Designing a minibinder against a Streptomyces carrier domain

The target is a carrier domain-containing protein from Streptomyces, possibly just one domain of it. The site is mostly helical, with a hydrophobic middle between a cluster of arginines and an acidic edge.

Target sequence: MCEGSPDLFDKGRPAVVGSSRESGAEAEGTSRVAAPHVSTESASSADRVVDVVLSVVAEVTGAGPHRLTDNFYEFGGTSLDAIRICLRVGRELGLDVTPETLLDSDDLGAFASAVASAMDAAVDAR

Starting binder: KNRIKKRLKKKARKKLSGYPEEYIRAFYYYLDRLADYEDNEEILERLADEKAEEVKRIIEEEA

Computed backbone of the complex, before any changes:
């Protein structure tokens, strides 16, 4: 059962395998943010959405810090919390955010992406 | 069980009439979970009424 490995097919990846993988001085297995080129503020609209979402969620639930991979219900979030979160996020960003967007999202990252997409669409429509 | 869920949702829609539909539907998510955990219909109706009032307060505070 190996349908989940397109790499086998495409990359033909050579035999990097089998040798010792740098016995792990690299503690940050997820640090791919190769260059947080902070000097570029032009892409900050998505970063602003993430900041607003995480800040509002922490404030409403009284818990935190949250991560984008966190699932809203597994934190003990309620649908009433979702209503308040979406109202505040929408006010901060100047658009309507429906609570179903949060309630149907797999994690906070998916929610933030949906909000950012809606914000971009609203800007274009002006 | 589905009958009590339908009754709770019908009452909630009436109580929250005048508020945007998306908030009423979000409250339906809460009612479904509540009814899955509580079998006593009198308790369910009381809790649903109390939480509907809380939804109103949330919307008014944030509006």
């Amino acid at each position: 059962m190996c349908e989940g490995s397109p790499d086998l097919f495409d990359k033909g990846r050579p035999a990097v395998v089998g040798s010792s993988r740098e016995s792990g001085a690299e503690a940050e297995g997820t640090s791919r943010v190769a260059a947080p080129h902070v000097s570029t503020e032009s892409a900050s609209s998505a970063d602003r959405v993430v900041d607003v979402v995480l800040s509002v969620v922490a404030e409403v639930t009284g818990a935190g810090p949250h991560r984008l991979t966190d699932n809203f219900y597994e934190f003990g979030g309620t649908s009433l919390d979702a209503i308040r979160i979406c109202l505040r996020v929408g006010r901060e960003l100047g658009l309507d955010v429906t609570p179903e967007t949060l309630l149907d999202s797999d994690d906070l990252g998916a929610f933030a992406s949906a909000v950012a997409s809606a914000m971009d669409a609203a800007v274009d429509a002006r | 069980k589905n009958r009590i869920k339908k009754r709770l949702k019908k009452k909630a829609r009436k109580k929250l009439s005048g508020y945007p539909e998306e908030y009423i539907r979000a409250f339906y998510y809460y009612l479904d979970r509540l009814a899955d955990y509580e079998d006593n219909e009198e308790i369910l109706e009381r809790l649903a009424d109390e939480k509907a009032e809380e939804v109103k307060r949330i919307i008014e505070e944030e509006a």

Every effect on binding described here comes from a calculation on modelled structures, with nothing measured in the lab. The binder's second helix faces target L80, I83, P99 and the acidic E100 and D104, while its third reaches R84 and R88.

The first mutant, E22->A, Y23->F, Y30->H and E62->M, is predicted to weaken binding greatly, and gives no reliable pose. Binder E62, on helix 3, forms salt bridges with target R84 and R88 that methionine cannot make. That may be the cost, though the three helix 2 changes could contribute.

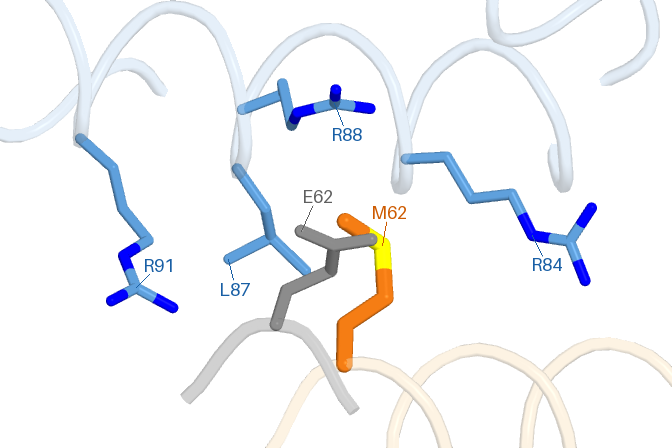
E62->M near target R84, L87, R88 and R91, with the old side chain gray, the new one orange and target residues blue. Only one of the repeated predictions is pictured each time, with dashes for its possible hydrogen bonds; the text follows the consensus of the predictions, so the two can differ.

With A26->S, F27->Y, Y29->F and E61->R, computed binding falls steeply and placement is uncertain. Binder A26 and F27 gain hydroxyls where they meet hydrophobic target residues, while Y29 loses one along with its likely hydrogen bond to target D104. Position 61 turns positive beside its former partner, R84.

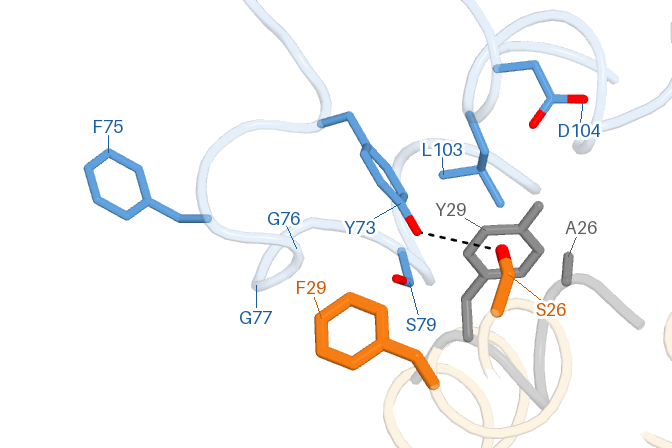
Y29->F and A26->S with target Y73, S79, L103 and D104.

Y23->D, Y29->I, I58->Y and E62->D send computed binding far down, without a dependable pose. Binder Y23 lies against target I83, L87 and P99, probably a poor place for a charge. Aspartate at 62 stays acidic but has less reach toward the arginines.

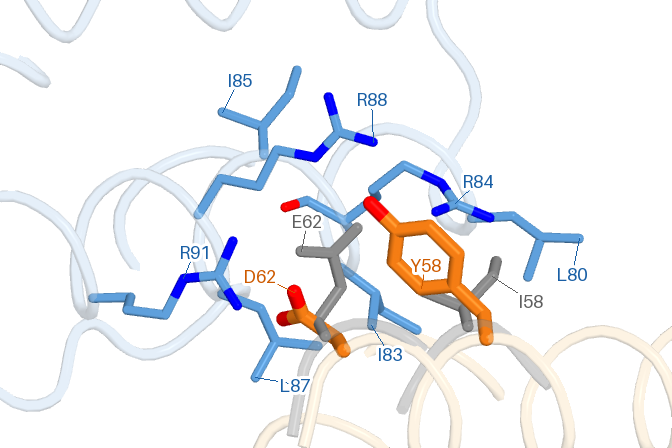
I58->Y and E62->D overlaid on the earlier pose, near target L80, I83, R84 and R88.

K11->R, A12->G, Y23->L and Y29->R are predicted to strengthen binding. Binder R29 still touches target L103 and replaces tyrosine's hydrogen bond to D104 with a salt bridge, a plausible gain at this acidic edge. L23 keeps only the P99 contact, binder E22 loses its own with P99, and positions 11 and 12 have no steady partners. No change can be credited alone, and all four carry forward in the best design so far.

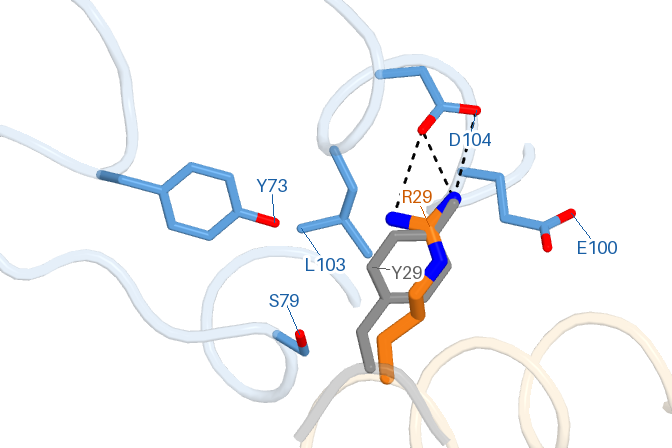
Y29->R with target E100, L103 and D104.

Computed binding drops sharply for R25->H, R33->M, E54->M and E62->Q, and the pose is unresolved. Binder R25 pairs with target E100, and E62 now reaches R91 as well as R84 and R88. Glutamine and a mostly neutral histidine would give up salt bridges on both sides.

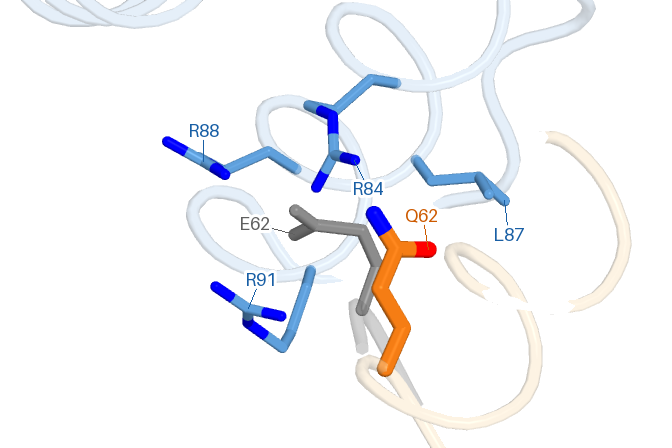
E62->Q overlaid on the earlier pose, with target R84, L87, R88 and R91.

The mutant E22->M, L23->I, R33->W and E62->L is predicted to weaken binding severely and cannot be placed reliably. Leucine at 62 could suit target L87 but offers the arginines no countercharge. The other changes alter side chains that touch target T98, P99 and Y73.

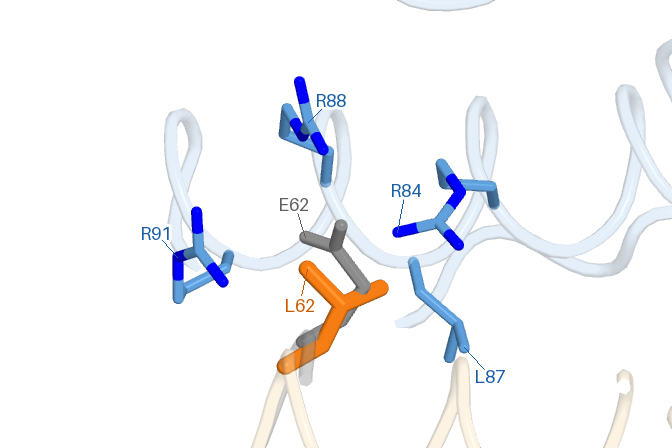
E62->L overlaid on the earlier pose, near target R84, L87, R88 and R91.

For R25->K, A26->P, Y30->I and I58->V, computed binding goes down a long way. Binder K25 keeps the salt bridge to target E100, and P26 adds contacts with S79 and L103. However, binder positions 27, 30, 51 and 58 all lose target L80, and R33 loses Y73. Proline may distort helix 2, and the smaller residues may leave L80 uncovered.

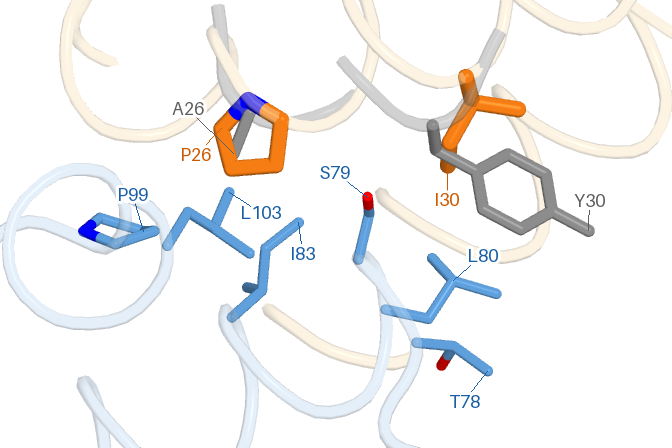
A26->P and Y30->I with target S79, L80, I83, P99 and L103.

R25->Y, F27->H, V55->I and E62->K bring a large predicted weakening of binding, with no trustworthy pose. Lysine at 62 would face three target arginines, likely turning attraction into repulsion. Tyrosine at 25 also cannot form the salt bridge to target E100.

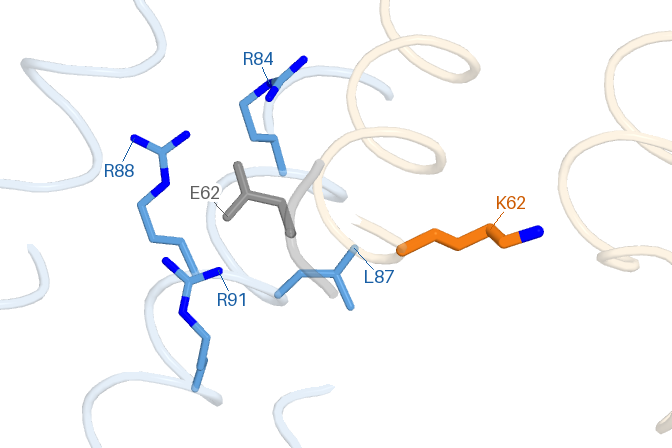
E62->K overlaid on the earlier pose, beside target R84, R88 and R91.

With F27->H, R29->Q, R33->K and A63->G, computed binding is much lower and the pose doubtful. Glutamine removes the charge that pairs binder position 29 with target D104, and histidine is a more polar neighbor for L80. Either could matter, as could the altered contact with target Y73 at position 33.

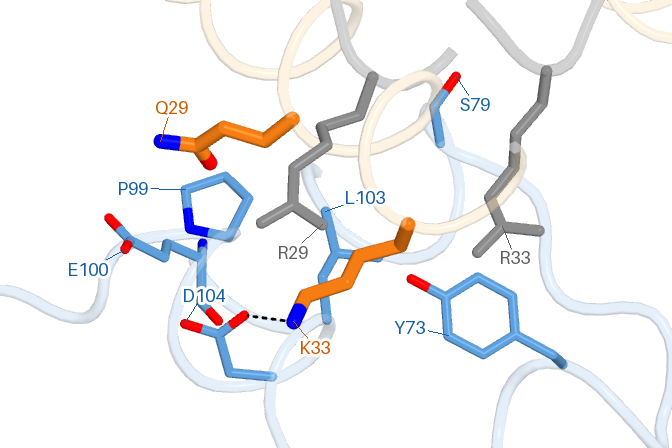
R29->Q and R33->K with target Y73, E100, L103 and D104.

F27->L and I58->N are predicted to weaken binding heavily, leaving no convincing placement. The original residues meet target L80 from different binder helices, and I58 also rests against R84. Shrinking one and making the other polar probably spoils that shared packing.

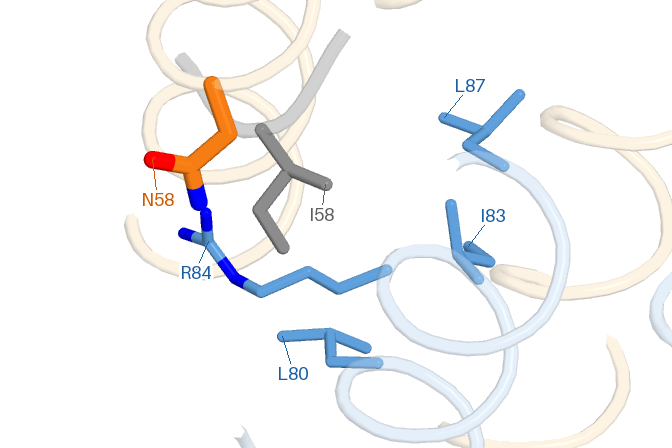
I58->N overlaid on the earlier pose, with target L80, I83, R84 and L87.

N2->P and K9->R raise computed binding substantially. Both lie in binder helix 1 and have no steady target contact before or after, so contacts do not explain the gain. An effect on the binder's own fold is possible. This mutant becomes the best design so far.

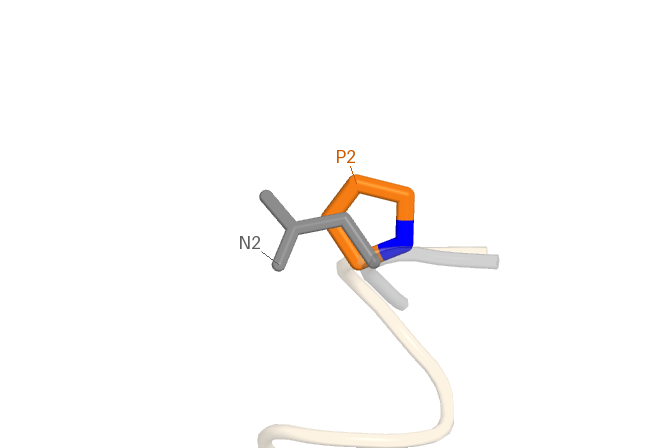
N2->P, with no target residue near enough to show.

E22->P, K51->R, E54->D and I58->M lower computed binding by a wide margin. Binder P22 and R51 keep their partners, and M58 adds target L80 and I83 to its contact with R84. The shorter D54 loses L80, though, and binder R33 loses Y73. Those losses may outweigh the added packing.

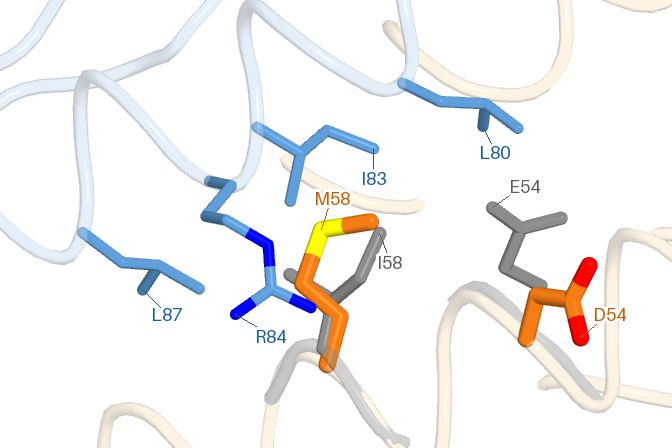
I58->M and E54->D with target L80, I83, R84 and L87.

Computed binding goes up with K6->R, E22->Q, Y37->E and A63->Q. Binder Q22, neutral but similar in size to glutamate, touches target P99 as well as T98, and neighboring L23 gains L87. Positions 6 and 37 have no steady contacts, and 63 still only grazes target R91. Better seating of helix 2 is a plausible but unisolated cause. All four changes join the best design so far.

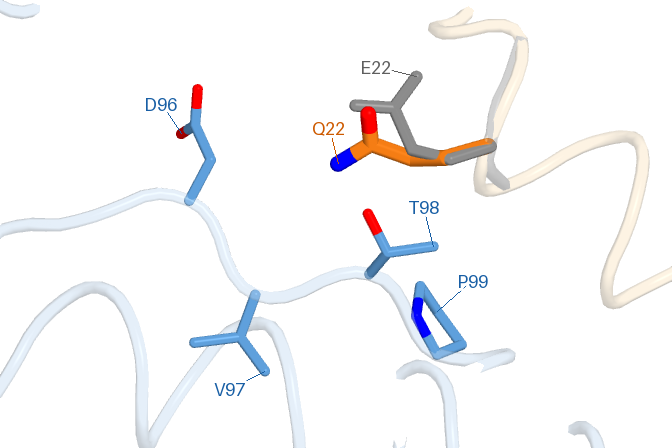
E22->Q near target D96, V97, T98 and P99, with the old binder overlaid on the new pose.

L23->W and I58->W are predicted to weaken binding considerably. Binder W23 adds target I83 and C86, W58 keeps L80 and R84, and binder I59 and E61 gain contacts with L87 and R91. Yet R29 loses a salt bridge it has acquired with target E100, E54 loses L80, and E62 stops packing against R84. The bulky rings may shift the binder enough to disturb these contacts.

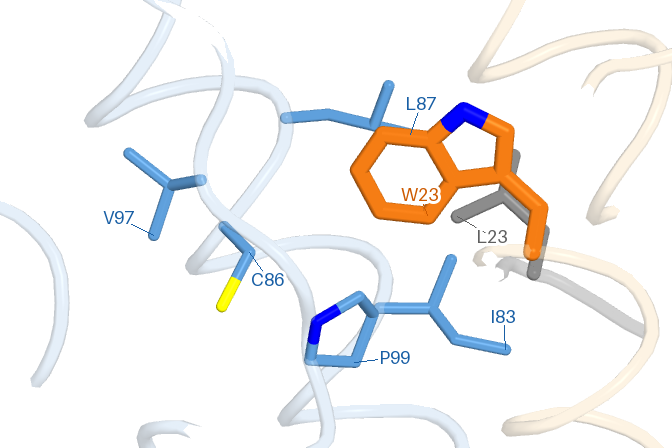
L23->W with target I83, C86, L87, V97 and P99.

A large fall in computed binding, with an uncertain pose, follows L23->I, Y30->K, V55->P and I59->V. Binder V55 meets target L80 and I83 from within helix 3, which proline could kink. Lysine also replaces an aromatic neighbor of L80 with a charged one.

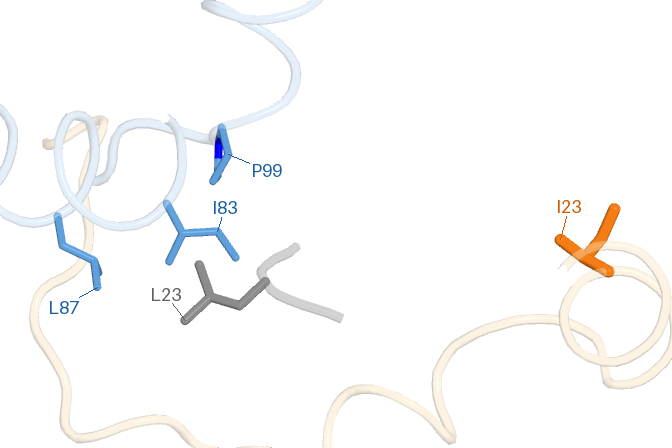
L23->I overlaid on the earlier pose, with target I83, L87 and P99.

Q22->K and E62->L are predicted to weaken binding drastically, and no reliable pose emerges. Leucine removes the charge behind binder E62's three salt bridges, the likelier explanation, though lysine beside target T98 and P99 cannot be ruled out.

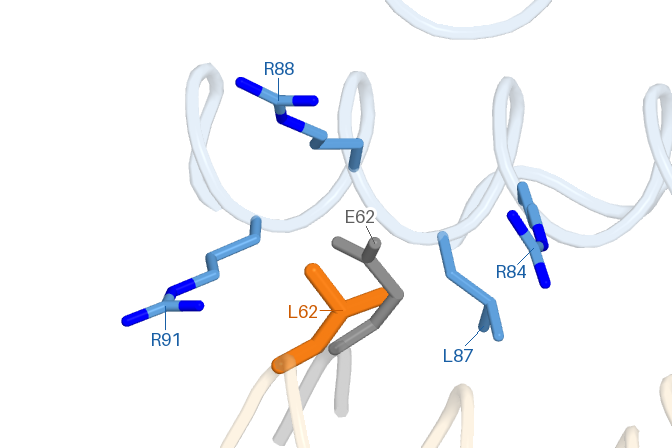
E62->L with target R84, L87, R88 and R91.

The best design overall carries N2->P, K6->R, K9->R, K11->R, A12->G, E22->Q, Y23->L, Y29->R, Y37->E and A63->Q. Its modelled interface is confident, and its predicted binding is far stronger than the start's.

Final binder: KPRIKRRLRKRGRKKLSGYPEQLIRAFYRYLDRLADEEDNEEILERLADEKAEEVKRIIEEEQ

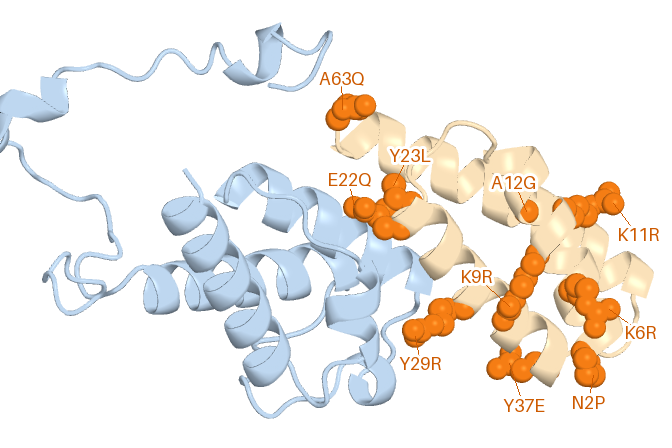
The final complex, with the target pale blue, the binder pale orange and side chains that differ from the start as orange spheres.

The predictions favor a hydrophobic center flanked by complementary charges, although changes always came in groups, so each preference is an inference. At the acidic edge, they favor binder R25 and R29 against target E100 and D104, with R33 nearby on Y73. At the basic edge, they favor E61 against R84 and E62 against R84, R88 and R91. Every mutant that replaces E62 loses a reliable pose.

In between, they favor binder F27, Y30, V55 and I58 around target L80, helped by the long chains of K51 and E54. A small A26 suits I83 and P99, a medium-sized L23 suits L87 and P99, and neutral Q22 suits T98 and P99. The things to avoid appear to be prolines within the contacting helices, tryptophans or new polar groups in the center, and removing or reversing the paired charges.